How can a small protein grip a surface where lysines and arginines surround a patch of nonpolar side chains and exposed backbone? It has to accommodate charge, cover greasy groups and replace the hydrogen bonds that water would otherwise supply. That is the problem posed by this site on a DUF1801 domain-containing protein from Chloroflexota.

The target sequence is: MNESPAETDPLEAFLAGYSPDVRALALKARALVLDVMPGLLEQVDVPGKLLGYGWTATYKDTICVIMPLKAGVNLGFARGVDLPDPERLLTGTGKRARHVRLGTPADVERPALRVLLEAAAAAR

The starting minibinder, 89 residues long, is: MIEFDFAPNIRVEIRGGDLFISHKQEDDDEWTELIKAVRIGGNEYRVEVAGSPNSITVRVTTDDPREVARQILDDVIEDHPQIDFYLDD

Backbone model:
């Protein structure tokens, strides 16, 4: 992946600062997000330490984010307070933002997480 | 220069009347500047958000630095909802 040193992939460069387990977990969560919402635009926000996802390139239209952490990944929903969450996966105390903490690949595979992403896609 | 922690992961610095808001991710040792608010009048700030090419103008109703920071954050979140995730932490 370093065969083009002057033009390194921004996503690869961003994730290189995290452990292999966190990188793999973030990529698994990313795959789920893009499977539910194909064509979602991705913003690699190095200063903000997150991957932003929305239908336009503006932050205002952010639907969700992936925030790699030292020992896990947060999958954040910009309008999480408005999402139906019958299995109570969402946590957080932001104004509107809520997140699901992902610690293992099994956490990404929970059907309820996909349902949350589908609800976020429908709400737009 | 005035400096205070708005929250465990959010720090505010005031330099020459301008306000700077920084974030430190959970388990990280480094603070990253997210917001620069330049005072352009008595109660007005021109606010720049990291990664965004556009500025916004925020009018505050107080001189209390902690409340100024809160009002700026509330307005920024309307156009930059990703900022909300740092408060969510």
């Amino acid at each position: 992946m370093n065969e083009s040193p002057a033009e390194t992939d921004p996503l690869e460069a961003f994730l290189a600062g995290y452990s292999p387990d966190v990188r793999a977990l973030a990529l698994k969560a990313r795959a789920l997000v893009l499977d539910v919402m194909p064509g979602l635009l991705e913003q690699v926000d190095v200063p903000g330490k997150l991957l932003g996802y929305g239908w336009t390139a503006t932050y205002k239209d952010t639907i969700c984010v992936i925030m790699p952490l030292k020992a896990g990944v947060n999958l954040g929903f910009a309008r999480g307070v408005d999402l139906p969450d019958p299995e109570r996966l969402l946590t957080g105390t932001g104004k509107r933002a809520r997140h699901v903490r992902l610690g293992t690949p099994a956490d990404v595979e929970r059907p309820a997480l996909r349902v949350l992403l589908e609800a976020a896609a429908a709400a737009r | 220069m005035i400096e205070f922690d708005f929250a465990p992961n959010i720090r505010v610095e005031i330099r020459g009347g301008d306000l700077f808001i920084s974030h430190k991710q959970e388990d990280d040792d480094e603070w990253t500047e997210l917001i620069k608010a330049v005072r352009i009048g008595g109660n007005e700030y021109r606010v720049e958000v990291a990664g965004s090419p556009n500025s916004i103008t925020v009018r505050v109703t107080t001189d209390d630095p902690r409340e100024v920071a809160r009002q700026i954050l509330d307005d920024v979140i309307e156009d930059h909802p990703q900022i909300d995730f740092y408060l969510d932490d």

All structures and effects described here come from prediction, not measurement. Each variant is made from the running best and compared with it. Substitutions are always in the binder, and target residues are identified as such.

What happens when His80, in a loop, is changed to Asp?

Computed binding stays about the same. Both side chains rest against target Tyr59, and new contacts elsewhere may offset losses such as the salt bridge from binder Asp79 to target Lys60. The starting design remains the running best.

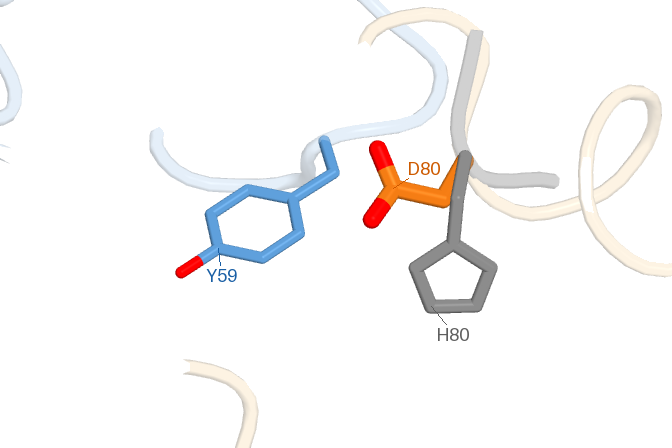
His80 to Asp beside target Tyr59, with the old side chain in gray, the new one in orange and the target in blue. These views use one predicted model apiece and draw its polar contacts as dashes; the description keeps to bonds found in a majority of the models.

How does the binder fare with Gln82 to Arg and Leu87 to Val, both in its second helix?

Computed binding goes up, and both substitutions are carried forward. Gln82 only leans on target Tyr59. Arginine keeps that contact, forms a salt bridge with target Asp45 and hydrogen bonds to target Gln43 and Thr62. Position 87 just grazes the target either way, so arginine's reach and multiple donors are the likelier cause, though the two changes are not separated.

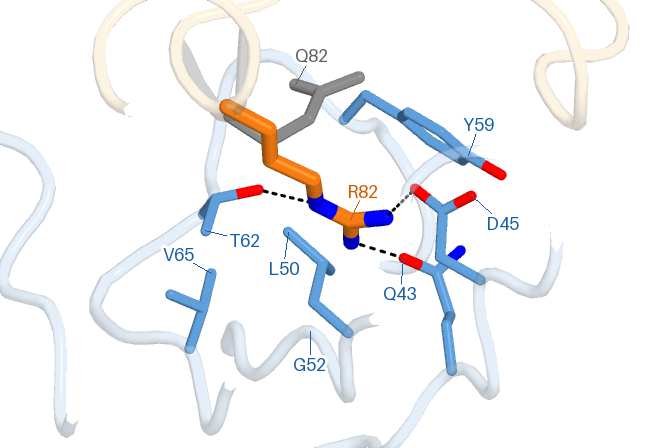
Gln82 to Arg among target residues including Gln43, Asp45, Tyr59 and Thr62.

What follows from Arg82 to Lys together with Val87 to Leu?

This variant is expected to be a weaker binder and is set aside. Lysine retains the contacts with target Asp45 and Tyr59 but loses the hydrogen bonds to target Gln43 and Thr62, while Leu87 makes no lasting contact. Positive charge alone therefore seems an incomplete replacement for arginine's branched head group.

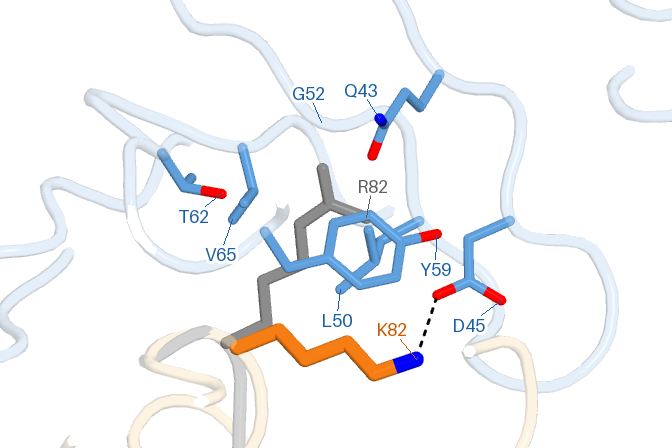
Arg82 to Lys, with nearby target residues including Gln43, Asp45, Tyr59 and Thr62.

What does Gln25 to Arg, in a loop, do?

It is predicted to destabilize the complex, so Gln25 stays. Glutamine lies against target Lys49 and Leu69 and hydrogen bonds to the backbone of target Pro68. Arginine adds a bond to the backbone of target Lys49 but leaves Leu69, and binder Glu26 loses its salt bridge to target Arg101. A longer, positive side chain may fit poorly in these basic surroundings.

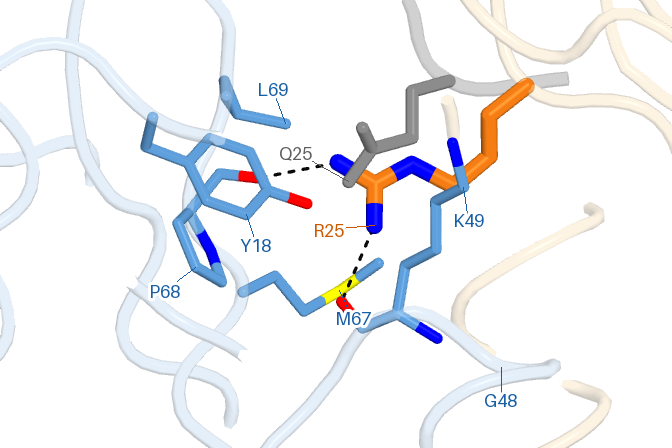
Gln25 to Arg near target Lys49, Pro68 and Leu69.

And what of Gln25 to Ser?

Computed binding goes down, and the running best is unchanged. Serine keeps none of glutamine's contacts, probably because it is too short to reach. Taken with the arginine result, this suggests that the position suits a neutral polar side chain of intermediate length.

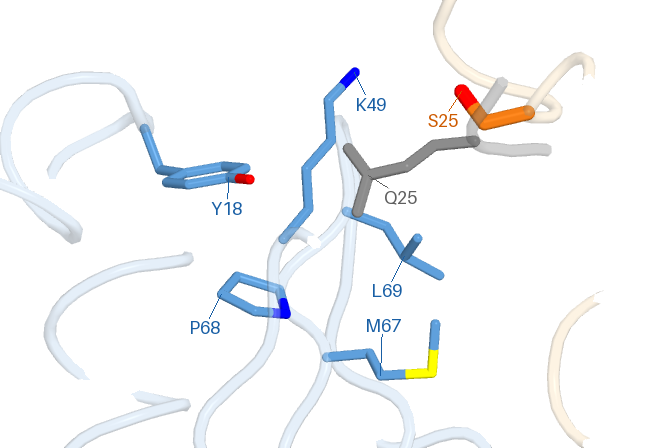
Gln25 to Ser near target Lys49, Pro68 and Leu69.

How do two loop substitutions, Asp28 to Val and Ala50 to Val, affect the design?

Together they give a predicted weaker binder, and neither is kept. Val28 cannot form aspartate's salt bridge with target Lys49, while Val50 touches target Pro47 just as alanine does. The lost charge pair is a plausible cause, but extra bulk at position 50 could also contribute.

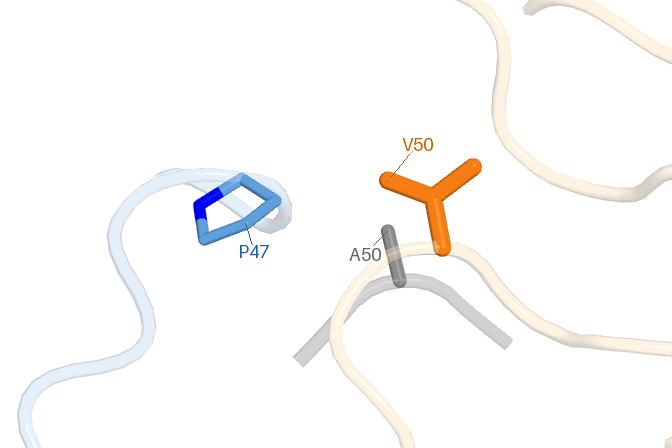
Ala50 to Val beside target Pro47.

What about Asn43 to Gly with Ser52 to Asp, also in loops?

The pair is predicted to stabilize the complex and joins the running best. Position 43 has no consistent target contact before or after, and position 52 sits against target Tyr59 in both forms, so the contacts do not explain the gain. Added negative charge may complement the basic site, or glycine may ease a turn.

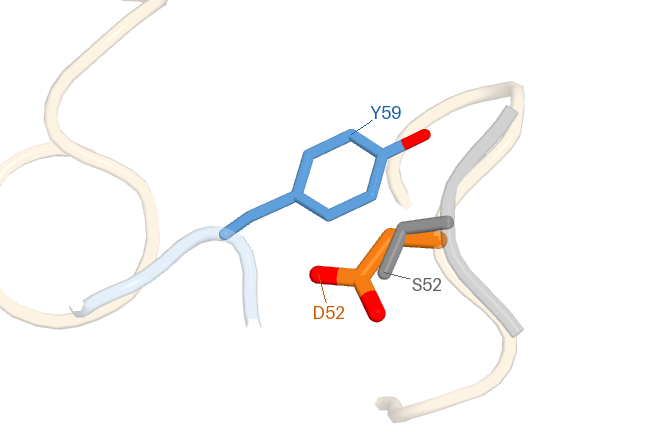
Ser52 to Asp beside target Tyr59.

What results from Glu26 to Thr in a loop and Phe85 to Val in the second helix?

Computed binding goes down sharply, and the variant is dropped. Threonine gives up the salt bridge to target Arg101. Phenylalanine spreads across target Val65, Gly76, Phe77, Ala78 and Ala97, of which valine reaches only Val65 and Ala97. Both the broken charge pair and the poorly covered nonpolar patch may matter, in unknown shares.

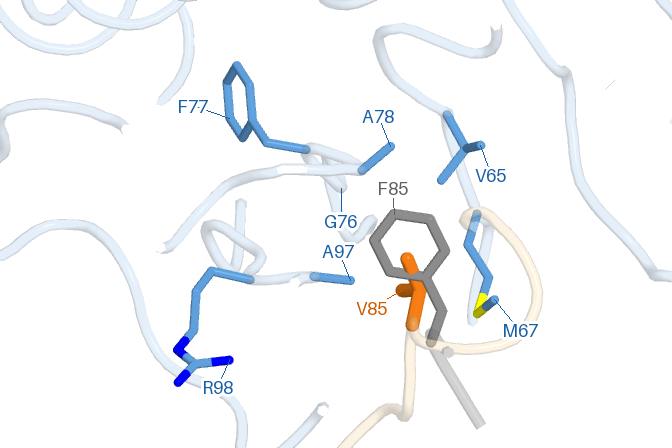
Phe85 to Val over the target patch that includes Val65, Phe77 and Ala97.

How does Glu26 to Gln turn out alongside Glu78 to Asp in the first helix?

The expected result is a weaker binder, so both glutamates stay. Asp78 preserves the salt bridges to target Lys95 and Arg96, whereas neutral Gln26 merely brushes target Arg101. This points toward the charge at position 26, although a cost from shortening residue 78 cannot be excluded.

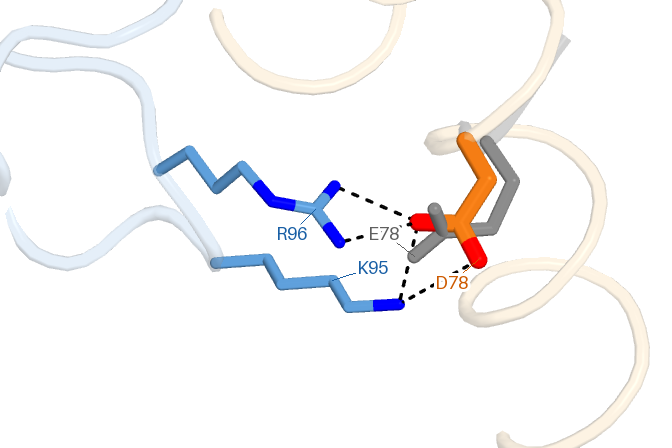
Glu78 to Asp with target Lys95 and Arg96.

What does His80 to Asp do in the present running best?

This time it is predicted to destabilize the complex greatly, and His80 is retained. Either residue still meets target Tyr59, but binder His23 and Ala50 lose contacts with target Pro47, and binder Asp88 loses its hydrogen bond to target Thr93. Binder Asp52 now also adjoins target Tyr59, so crowding of negative charges might explain why a once harmless substitution becomes costly.

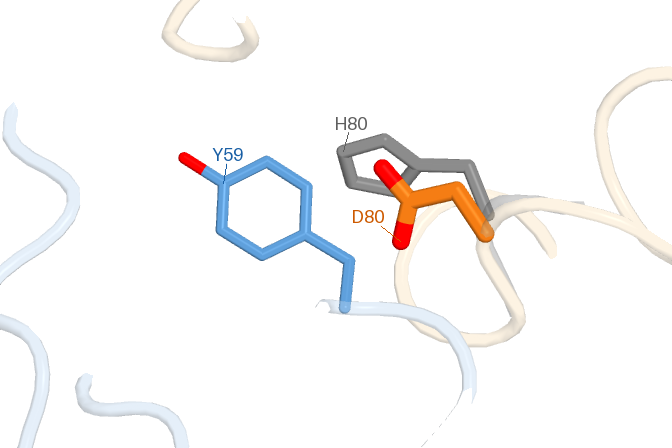
His80 to Asp next to target Tyr59.

What is the effect of Asp88 to Leu, in the binder's tail?

Computed binding is essentially unchanged, and the running best keeps Asp88. Leucine trades a hydrogen bond to target Thr93 for a glancing touch. Either that bond contributes little, or new contacts from binder Gln25 and Asp27 around target Leu69 compensate.

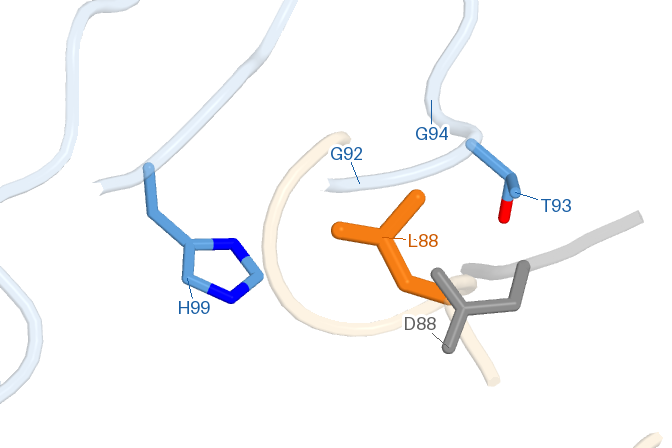
Asp88 to Leu near target Gly92, Thr93, Gly94 and His99.

How does the design respond to Ala50 to Gln in a loop and Tyr86 to Arg in the second helix?

It is expected to be a much weaker binder, and both substitutions are discarded. Gln50 still touches target Pro47. Arg86 keeps tyrosine's hydrogen bond to the backbone of target Gly48 but loses its packing against target Met67, and binder His23 and Gln25 lose hydrogen bonds too. A charged group may be a poor stand-in for a ring beside methionine, though Gln50 could share the blame.

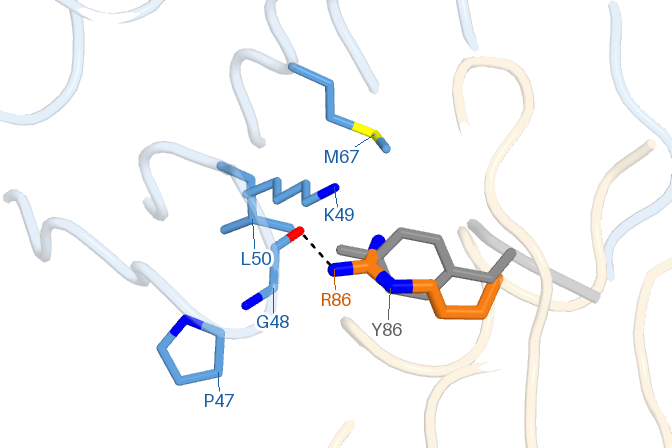
Tyr86 to Arg among target residues including Gly48 and Met67.

What about Tyr86 to Gln on its own?

Computed binding goes down, so tyrosine stays. Glutamine also hydrogen bonds to the backbone of target Gly48, yet lacks the ring's close fit against that residue and target Met67. This single substitution suggests that tyrosine's broad surface matters beyond its hydrogen bond.

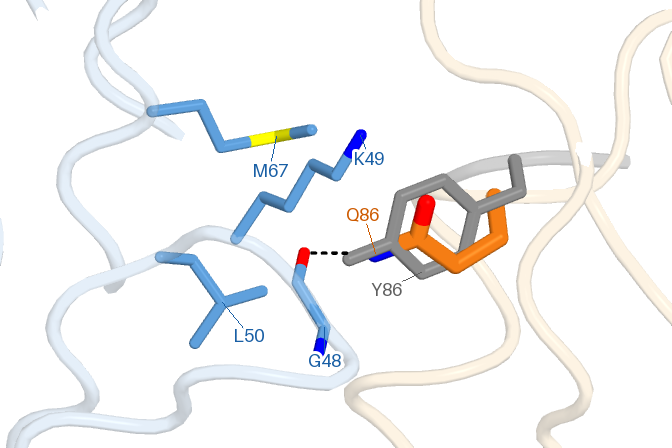
Tyr86 to Gln with target Gly48, Lys49, Leu50 and Met67.

What comes of Asp52 to Tyr in a loop plus Asp84 to Ile in the second helix?

The combination is predicted to destabilize the complex severely and is not kept. Asp84 hydrogen bonds to the backbone of target Lys95, Arg96 and Ala97, a loop that cradles its carboxylate. Isoleucine's side chain cannot accept such bonds and touches only target Ala97. Tyr52 stays against target Tyr59 and gains a hydrogen bond to target Asp45, making position 84 the likelier source of the loss.

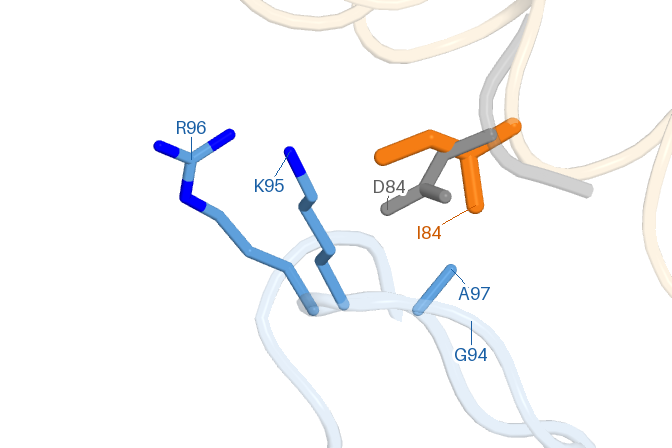
Asp84 to Ile at the target loop of Gly94, Lys95, Arg96 and Ala97.

Where do Glu26 to Arg in a loop and Asp89 to Asn at the chain's end lead?

Computed binding goes down steeply, leaving the running best as it is. Asn89 preserves a backbone hydrogen bond to target Thr93. Arg26, however, replaces a salt bridge with a positive charge close to target Arg101. Repulsion is a reasonable inference, consistent with the other variants that remove Glu26.

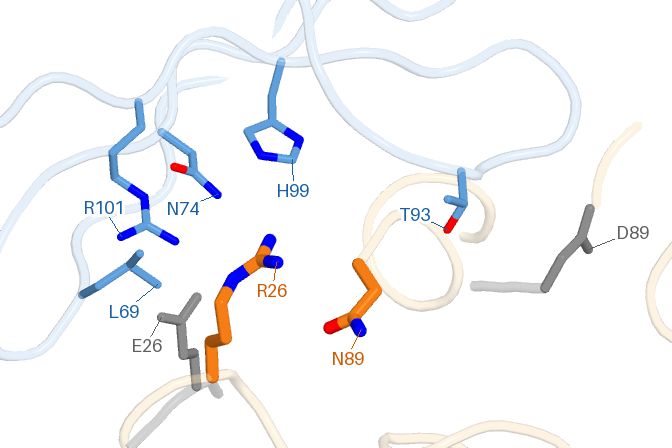
Glu26 to Arg and Asp89 to Asn, with target residues including Arg101 and Thr93.

What happens with Asp27 to Thr in a loop and Asp84 to Asn in the second helix?

A far weaker binder is predicted, and both aspartates stay. Beforehand, Asp27 contacts target Lys70 and Asp84 bonds to the target backbone from Lys95 to Ala97. The variant cannot be placed reliably on the target, so its contacts are unknown. Losing the carboxylate at position 84 would fit the isoleucine result, but Thr27 may also be responsible.

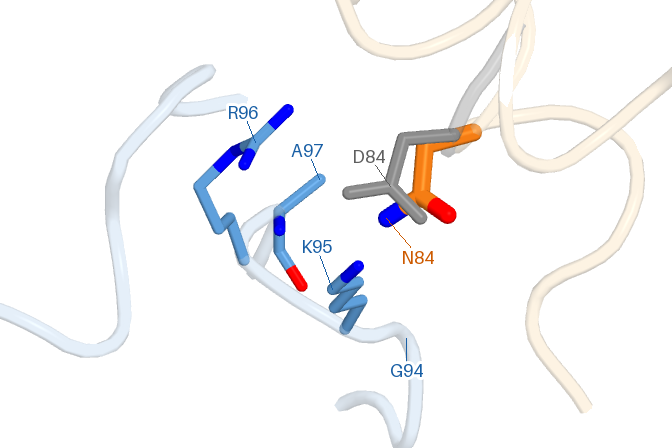
Asp84 to Asn with target Gly94, Lys95, Arg96 and Ala97.

How does Lys24 to Arg, in the third strand, fare?

Computed binding goes up, and this variant becomes the running best. Neither side chain holds a contact with the target, so the contacts offer no explanation. An indirect effect on its binder neighbours His23 and Gln25 is possible.

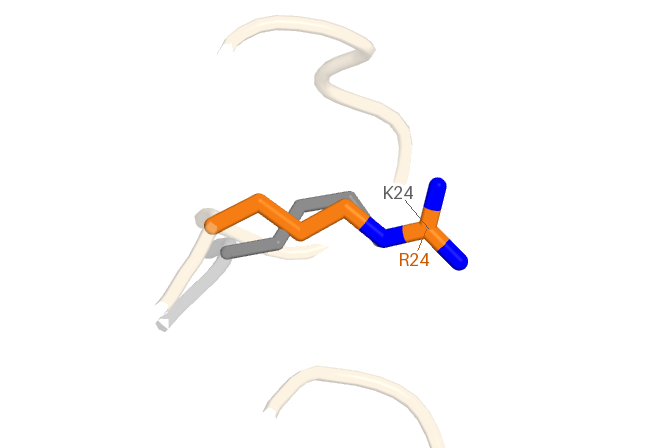
Lys24 to Arg, with no target residue close enough to be drawn.

The best design overall thus carries Lys24 to Arg, Asn43 to Gly, Ser52 to Asp, Gln82 to Arg and Leu87 to Val. It is expected to be a much stronger binder than the start, and its interface is predicted with confidence.

Its sequence is: MIEFDFAPNIRVEIRGGDLFISHRQEDDDEWTELIKAVRIGGGEYRVEVAGDPNSITVRVTTDDPREVARQILDDVIEDHPRIDFYVDD

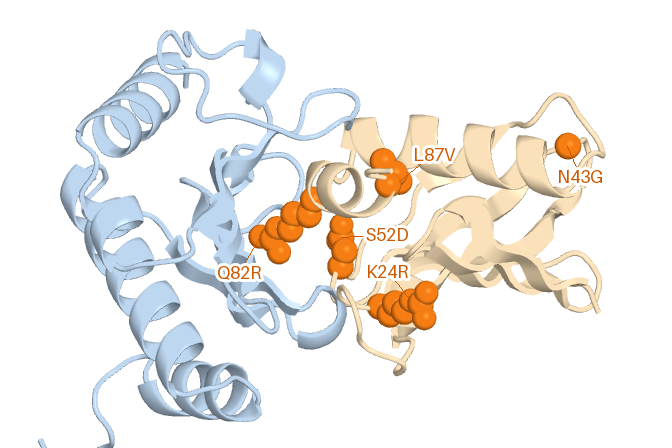
The final complex, with the target in pale blue, the binder in pale orange and side chains that differ from the start as orange spheres.

Against this target, the predictions favor an interface centred on the binder's second helix. Arg82 offers both charge and hydrogen bonds to target Gln43, Asp45 and Thr62, while Asp84 presents a carboxylate to the target backbone from Lys95 to Ala97. The aromatic rings of Phe85 and Tyr86 cover the nonpolar surface around target Val65 and Met67. Outside the helix, the predictions favor a neutral amide at position 25 and an acid at position 26, facing target Arg101. Support for Gln25, Tyr86 and the noncontacting Arg24 comes from single substitutions, whereas the other preferences are inferred from pairs.

The same predictions argue against replacing those rings with small or polar groups, removing the acids at positions 26 and 84, placing positive charge beside target Arg101, or adding Asp80 to a design that already has Asp52.